# Reading the interface of a minibinder for a DUF4878 protein

The target is a DUF4878 domain-containing protein from Actinomycetota, and the sequence here may be just one domain of it. Its binding site spans several β-strands and the neighboring loops and helices.

Target sequence: MTRLAALPLLAAVLVSGCGSGGAPNGDPRPVAAKVVDMIVHNKYSASWDELYSGDQEVAPFAEYVGCETRNPVIAVPRAVKVLSVNDESVGIGDGTFRDSKAVDVRLEFEGGFHVVHTVHLVGEDGKWKYILPSWRYRDYKADRCPTDAGSAPAPQPS

Starting binder, 63 residues: MRYDYDSKIKVDFKPLIKNADDVEIIKKIFKIIKQFVIKFDPSSLSKFKKILEKLLKKIKKKK

Folding the sequences together gives this model.
């Protein structure tokens, strides 16, 4: 019976086989929450799959997973919640600008402490894809791992 | 140009200010802030370090 219940896997295959499509029809909010959840649980193989393809190019799988694992998240939030979505035009690193969704995500911790972080998603092949923060993109493009405290903007941008 | 946007981190400092008398709670909160700043917006790290230093000075003066 589990083999017949594999229809969700077949749907995923169908999505990967369909290359035509404009802007995604889907809600960006669950994608933003999912990507943040993957990162804060140190699931970097999964979060790499959610990257915009141009970012995958500058941060290939082995490099991304290796680098991000060097500075793992230790204090996992108790909840990840979407607060808002706004439209924003973003530069993607080749002089091209894309429409994007800027999604504010709230990370909740014990005692009422929380952090709000904005992630950016762009449409690609019918899906919402995560865009690396500009400083991480810059480090990966220069073949550098973003380091712990040393990932702050270096005086030598690439 | 990638610089047309950046991820920003906003921190609710009310729990930090409320617990300014407790060094161990402040250290725990800063550790959380630091790890998220490193992941998402390391340019803000010096700002949060200054906030921590101010809070620790207040605790030191109050004893």
């Amino acid at each position: 019976m589990t083999r017949l219940a594999a229809l969700p896997l077949l749907a995923a295959v169908l999505v990967s086989g369909c290359g035509s499509g404009g802007a995604p029809n889907g809600d960006p909010r669950p994608v933003a929450a999912k990507v943040v959840d993957m990162i804060v649980h140190n699931k970097y193989s999964a979060s790499w799959d959610e990257l915009y393809s141009g970012d995958q190019e500058v941060a290939p799988f082995a490099e991304y997973v290796g680098c991000e694992t060097r500075n793992p998240v230790i204090a996992v939030p108790r909840a990840v919640k979407v607060l808002s979505v706004n439209d924003e035009s973003v530069g993607i690193g080749d002089g091209t600008f894309r429409d994007s969704k800027a999604v504010d995500v709230r990370l909740e911790f014990e005692g009422g402490f929380h952090v709000v972080h904005t992630v950016h998603l762009v449409g690609e092949d019918g899906k919402w894809k995560y865009i690396l923060p500009s400083w991480r993109y810059r480090d990966y493009k220069a073949d550098r791992c973003p380091t712990d405290a040393g990932s702050a903007p270096a005086p030598q941008p690439s | 140009m990638r610089y047309d946007y950046d991820s920003k981190i906003k921190v609710d400092f009310k729990p930090l200010i409320k617990n300014a008398d407790d060094v161990e709670i402040i250290k725990k909160i800063f550790k959380i802030i630091k790890q998220f700043v490193i992941k998402f917006d390391p340019s803000s790290l010096s700002k949060f370090k200054k906030i921590l230093e101010k809070l620790l000075k207040k605790i030191k003066k109050k004893k």

All structures and binding effects below are computed rather than measured, so they may not hold up in the lab. Each variant is made from the best design so far, and every replacement is in the binder.

## 1. Ile38→Arg

Ile38, in the binder's first helix, rests against target Asp148 and hydrogen-bonds through its backbone to target Arg136. Versus the starting design, Ile38→Arg is predicted to bind better.

Arg38 only grazes target Asp148 and Ala149, but binder Ile9 now meets target Val115, and binder Lys28 forms a salt bridge with target Glu110. A positive charge may suit the nearby aspartate, though the local contacts don't establish that. Arg38 is kept.

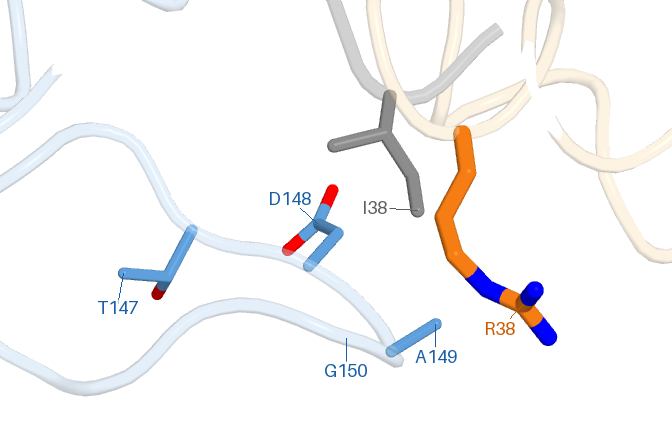
Ile38→Arg near target Asp148 and Ala149, with the old side chain gray, the new one orange and target residues blue. Throughout, dashed lines are the polar contacts of just the one model drawn; some don't hold up in repeat predictions, and the text doesn't count them.

## 2. Lys39→Thr

Next along the helix, Lys39 forms a salt bridge with target Glu68 and hydrogen-bonds to target Tyr44 and the Asn71 backbone. Introduced into the binder, Lys39→Thr lowers the predicted affinity.

The variant can't be placed reliably on the target. Threonine is short and uncharged, so it probably cannot maintain that polar network. Lys39 stays.

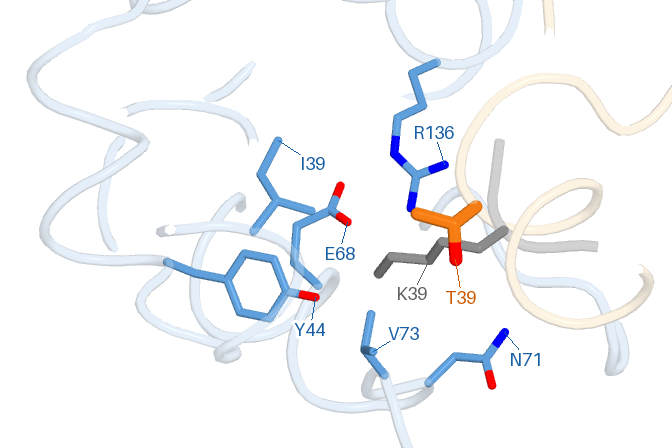
Lys39→Thr with target Tyr44, Glu68 and Asn71.

## 3. Tyr3→Val

Tyr3, in the binder's N-terminal loop, leans on target Phe97. If I had to sum up the predicted effect of Tyr3→Val in a word, it'd be neutral.

Valine still reaches target Phe97 and adds Gly91, suggesting that this contact doesn't require an aromatic ring. The replacement isn't carried forward.

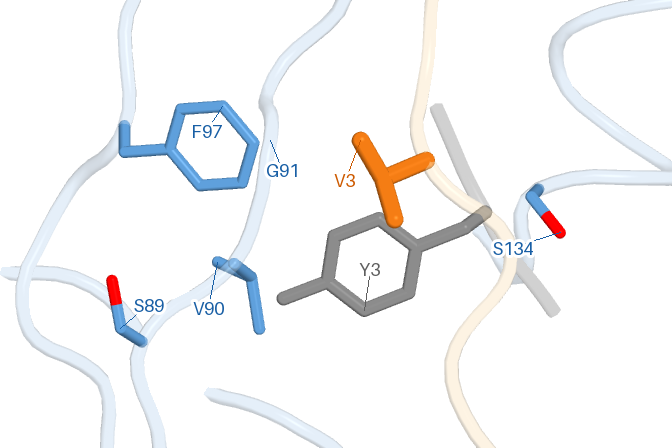
Tyr3→Val beside target Gly91 and Phe97.

## 4. Asp6→Glu, Pro15→Asp and Lys39→Arg

In the binder's loop, Asp6 brushes target Pro133 and Ser134, and Pro15 sits against target Phe113. Binder Lys39 holds the polar network described above. Together, these replacements make modelled binding stronger.

Arg39 keeps the links to target Tyr44, Glu68 and Asn71. Binder Glu6 has no steady partner, and Asp15 only skims target Gly112 and His114. Arginine's several hydrogen-bond donors may suit the network, but no single replacement can take the credit. All three are kept.

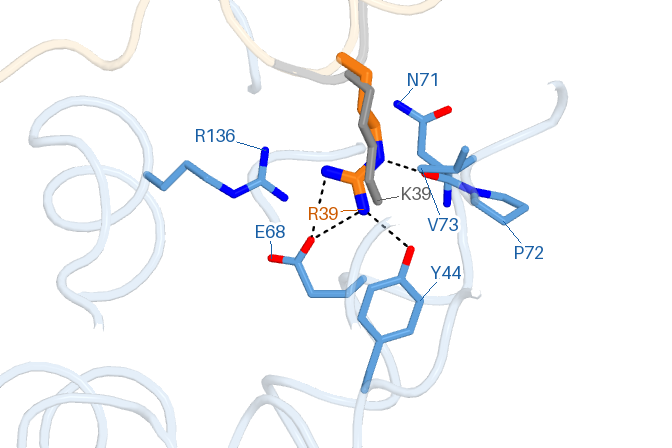
Lys39→Arg among target Tyr44, Glu68, Asn71 and Arg136.

## 5. Phe40→Ile

Phe40, late in the binder's first helix, nestles against target Ile39, Val73 and His117. Versus the best design so far, Phe40→Ile is predicted to bind far worse.

Of those three partners, isoleucine retains only His117, and binder Arg39 loses its hydrogen bond to target Tyr44. A β-branched side chain may fit this helical position badly and disturb its neighbor. Phe40 stays.

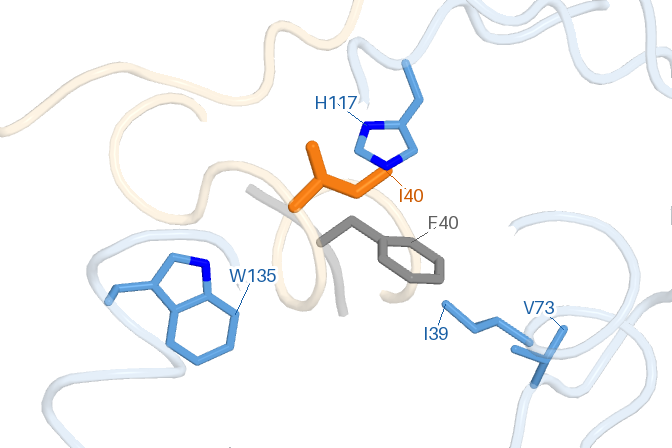
Phe40→Ile with target Ile39, Val73 and His117.

## 6. Asp4→Asn, Phe36→Tyr and Phe40→Ala

Loop residue Asp4 forms a salt bridge with target Arg138. Phe36, one helical turn before Phe40, contacts target Val73, Ala75, Leu107 and Phe109. Introduced together, the three replacements leave predicted affinity about the same.

Asn4 loses the salt bridge, Ala40 touches only target His117, and Tyr36 adds a hydrogen bond to the backbone of target Ala75. So losing the ring at position 40 isn't always costly. Alanine may avoid a strain that isoleucine causes, or the other replacements may compensate. None is kept.

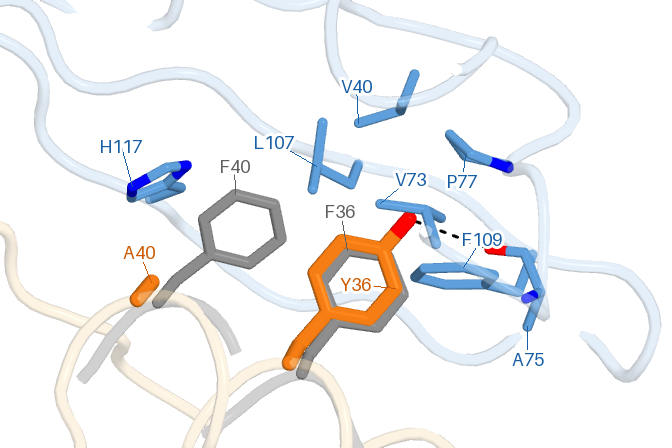
Phe36→Tyr and Phe40→Ala with target Val73, Ala75, Phe109 and His117.

## 7. Glu6→Leu

Glu6 sits in the binder's loop without a steady target contact. In a word, the prediction for Glu6→Leu is worse.

Leucine makes only glancing contact with target Thr118, His120 and Ser134. Its neighbors lose interactions, including binder Asp4's salt bridge and binder Ser7's hydrogen bond to the target Thr118 backbone. My guess is that a hydrophobic residue with little to bury against unsettles the loop. Glu6 stays.

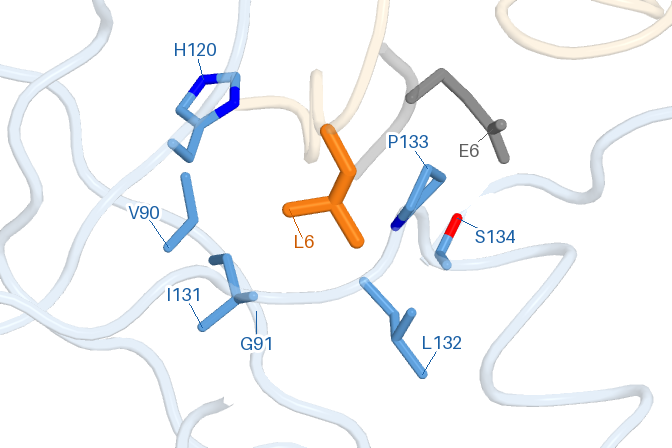
Glu6→Leu near target His120, Pro133 and Ser134.

## 8. Arg39→Tyr

Arg39 ties the binder's first helix to target Tyr44, Glu68 and Asn71. Arg39→Tyr makes computed binding much weaker.

No trustworthy bound structure emerges, so there are no new contacts to read. Like threonine, tyrosine lacks a positive charge for target Glu68, which may explain both results. Arg39 stays.

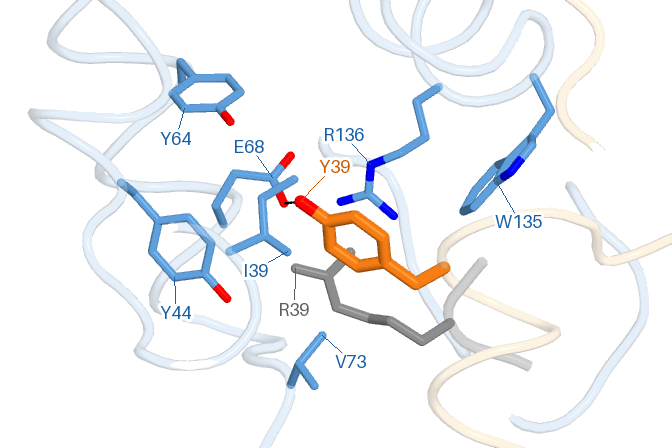
Arg39→Tyr with target Tyr44, Glu68 and Arg136.

## 9. Gln35→Glu

Gln35, on the first helix, lightly touches target Ile74 and Ala75. Versus the best design so far, Gln35→Glu is expected to bind better.

Glu35 itself only brushes target Ile74. Elsewhere, binder Ile9 regains target Val115, and binder Leu16 settles against target Phe113. The glutamate's own contacts don't explain the gain, which may be indirect. Glu35 is carried forward.

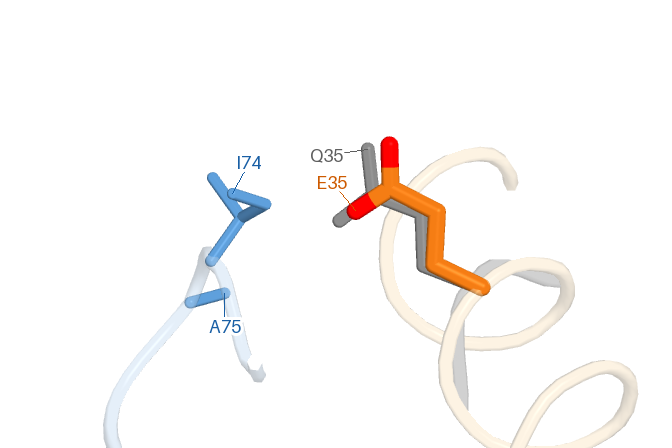
Gln35→Glu beside target Ile74 and Ala75.

## 10. Phe36→Tyr

Binder Phe36 now lies in a hydrophobic patch formed by target Val40, Val73, Leu107 and Phe109. Introduced alone, Phe36→Tyr gives a predicted affinity that is essentially conserved.

Tyrosine keeps those contacts and again hydrogen-bonds to the target Ala75 backbone. That bond may only repay the cost of taking the hydroxyl out of water. Phe36 stays.

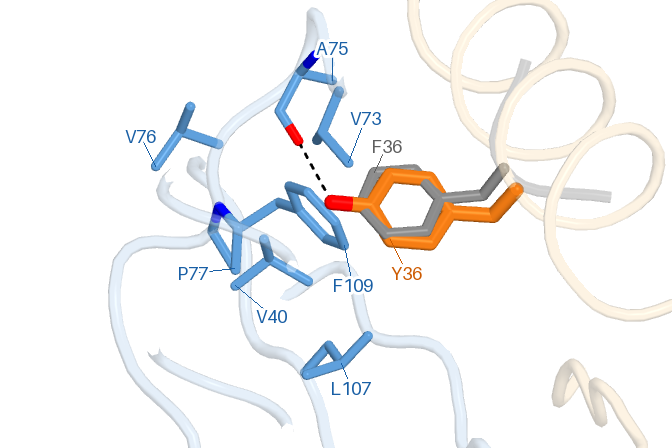
Phe36→Tyr among target Val40, Val73, Ala75, Leu107 and Phe109.

## 11. Tyr5→Asn and Ser7→Gly

In the binder's loop, Tyr5 lies across target Val90, His120 and Ile131 through Pro133, while Ser7 hydrogen-bonds to the target Thr118 backbone. If I had to sum up the pair's predicted effect in a word, it'd be better.

Asn5 hydrogen-bonds to target His120 and the backbones of Ile131 and Leu132, and its own backbone engages target Ser134. The backbones of binder Glu6 and Gly7 bond to target Trp135 and His117, respectively, although binder Arg2 loses its salt bridge to target Asp55.

A small polar residue and a flexible glycine plausibly let the loop follow the target more closely, but their contributions can't be separated. Both are kept.

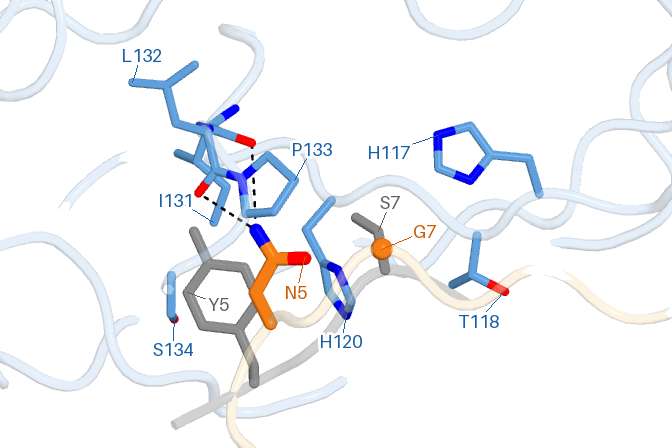
Tyr5→Asn and Ser7→Gly with target His117, His120, Ile131, Leu132 and Ser134.

## 12. Ile9→Leu and Lys60→Arg

Loop residue Ile9 rests on target strand residues Val115 and His117. Lys60, in the binder's second helix, has no lasting target contact. The pair makes predicted binding weaker.

Leu9 loses target Val115, binder Phe36 loses a contact with target Pro77, and Arg60 stays unengaged. I suspect position 9, since β-branching suits an extended backbone, but it isn't tested alone. Neither is kept.

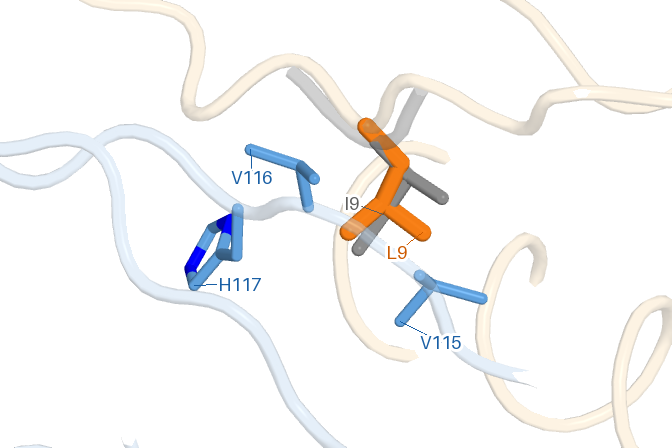
Ile9→Leu beside target Val115, Val116 and His117.

## 13. Leu16→Phe, Ile32→Pro and Arg39→Phe

Binder Leu16 in the loop and Ile32 in the first helix both touch target Phe113, with Ile32 also reaching target Ala75 and Phe109. Arg39 pairs with target Glu68. Versus the best design so far, this variant is predicted to bind far worse.

Phe16 keeps its partner, but Pro32 retains only target Ala75. Phe39 lies against target Tyr44 and its surroundings, without the salt bridge or side-chain hydrogen bonds. The lost charge fits the earlier results at position 39, though proline could also distort the helix. All three are dropped.

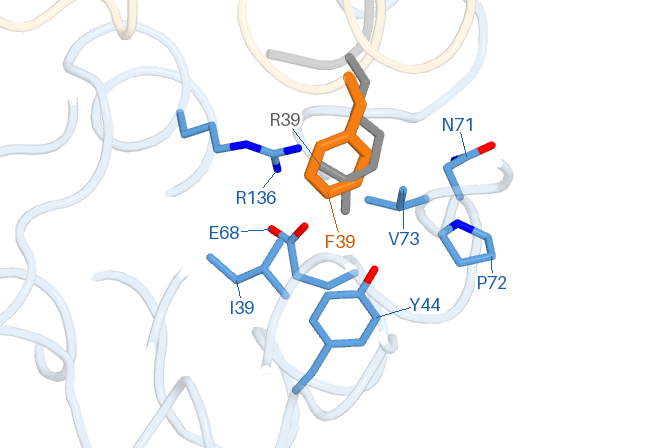
Arg39→Phe with target Tyr44, Glu68, Asn71 and Val73.

## 14. Lys10→Arg and Ile32→Val

Loop residue Lys10 pairs backbone to backbone with target Val116, while Ile32 contacts target Ala75, Phe109 and Phe113. Introduced together, these replacements leave modelled affinity roughly unchanged.

Val32 keeps the same partners, so a slightly smaller hydrophobic residue seems to fit. Arg10 retains the backbone bond and adds a salt bridge to target Asp104 and a hydrogen bond to target Thr118. Each replacement could be neutral, or they could cancel. Neither is kept.

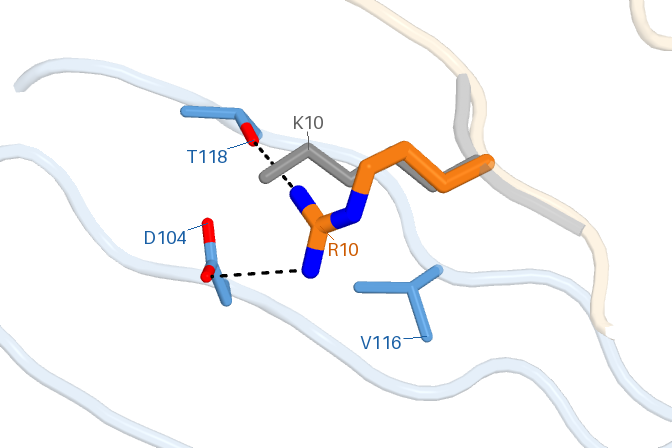
Lys10→Arg with target Asp104, Val116 and Thr118.

## 15. Lys8→Asp, Lys10→Arg and Lys62→Arg

Binder Lys8 and Lys10 use their backbones to grip the target strand from Val116 to Thr118. Lys62, in the second helix, has no steady partner. My one-word summary of this prediction is worse.

Asp8 keeps its backbone bonds, Arg10 makes the same extra contacts as before, and Arg62 stays unengaged. However, binder Gly7 and Phe40 both lose target His117, and binder Phe36 loses target Pro77. The charge reversal at position 8 is a plausible cause, though an unproven one. None is carried forward.

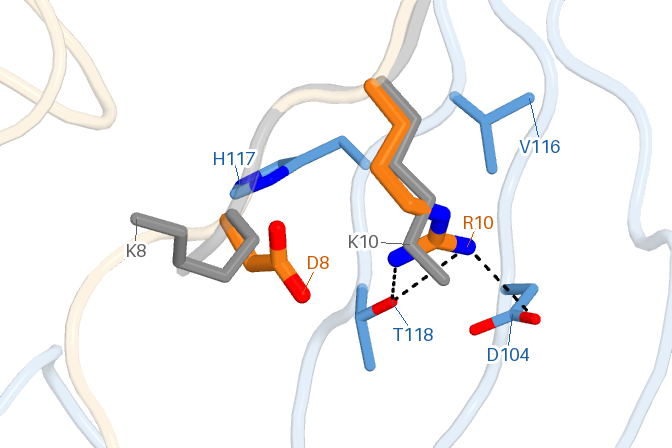
Lys10→Arg and Lys8→Asp with target Asp104, Val116, His117 and Thr118.

## 16. Lys10→Arg

Lys10's steady contact is its backbone bond to target Val116. On its own, Lys10→Arg makes predicted binding little different.

The links to target Asp104 and Thr118 reappear, but competition from water and the cost of fixing a flexible side chain probably offset them. This suggests that Ile32→Val is also about neutral, and that the loss in variant 15 involves its other replacements. Lys10 stays.

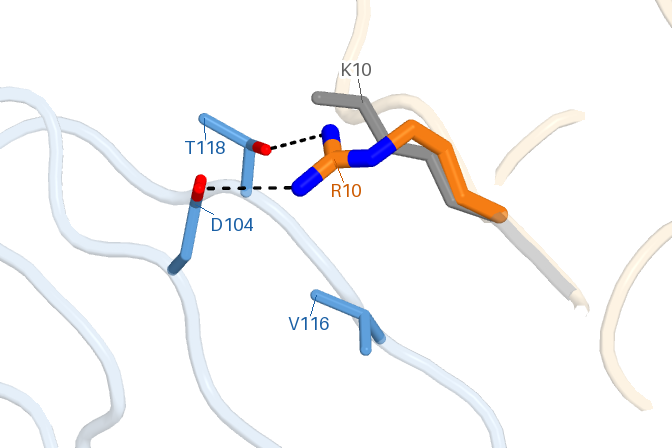
Lys10→Arg beside target Asp104, Val116 and Thr118.

## What this target wants from a binder

The best design overall is variant 11, predicted to bind far better than the start and with a confidently modelled interface. It carries Tyr5→Asn, Asp6→Glu, Ser7→Gly, Pro15→Asp, Gln35→Glu, Ile38→Arg and Lys39→Arg.

Final sequence: MRYDNEGKIKVDFKDLIKNADDVEIIKKIFKIIKEFVRRFDPSSLSKFKKILEKLLKKIKKKK

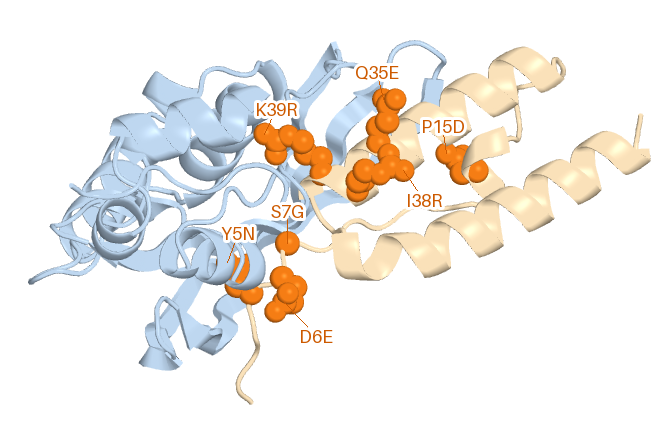
The final complex, with the target pale blue, the binder pale orange and side chains that differ from the start as orange spheres.

The predictions favor a long, positively charged side chain at binder position 39, reaching target Glu68, Tyr44 and Asn71. Nearby, Glu35 and Arg38 each improve predicted binding despite little direct contact.

They also favor a hydrophobic face built from binder Leu16, Ile29, Ile32, Ile33, Phe36 and Phe40, covering the target around Val73, Phe109 and Phe113. Valine at 32 and tyrosine at 36 appear tolerated. In the binder's loop, they prefer Asn5 together with Gly7, Ile9 against target Val115, and backbone pairing from positions 8 and 10 to the target strand.

They argue against threonine or aromatic residues at binder position 39, isoleucine at 40 and leucine at 6. Asp8, Leu9 and Pro32 are suspect too, although each appears only alongside other replacements. An extra hydrogen bond or salt bridge, as at positions 36 and 10, is not by itself enough to raise predicted affinity.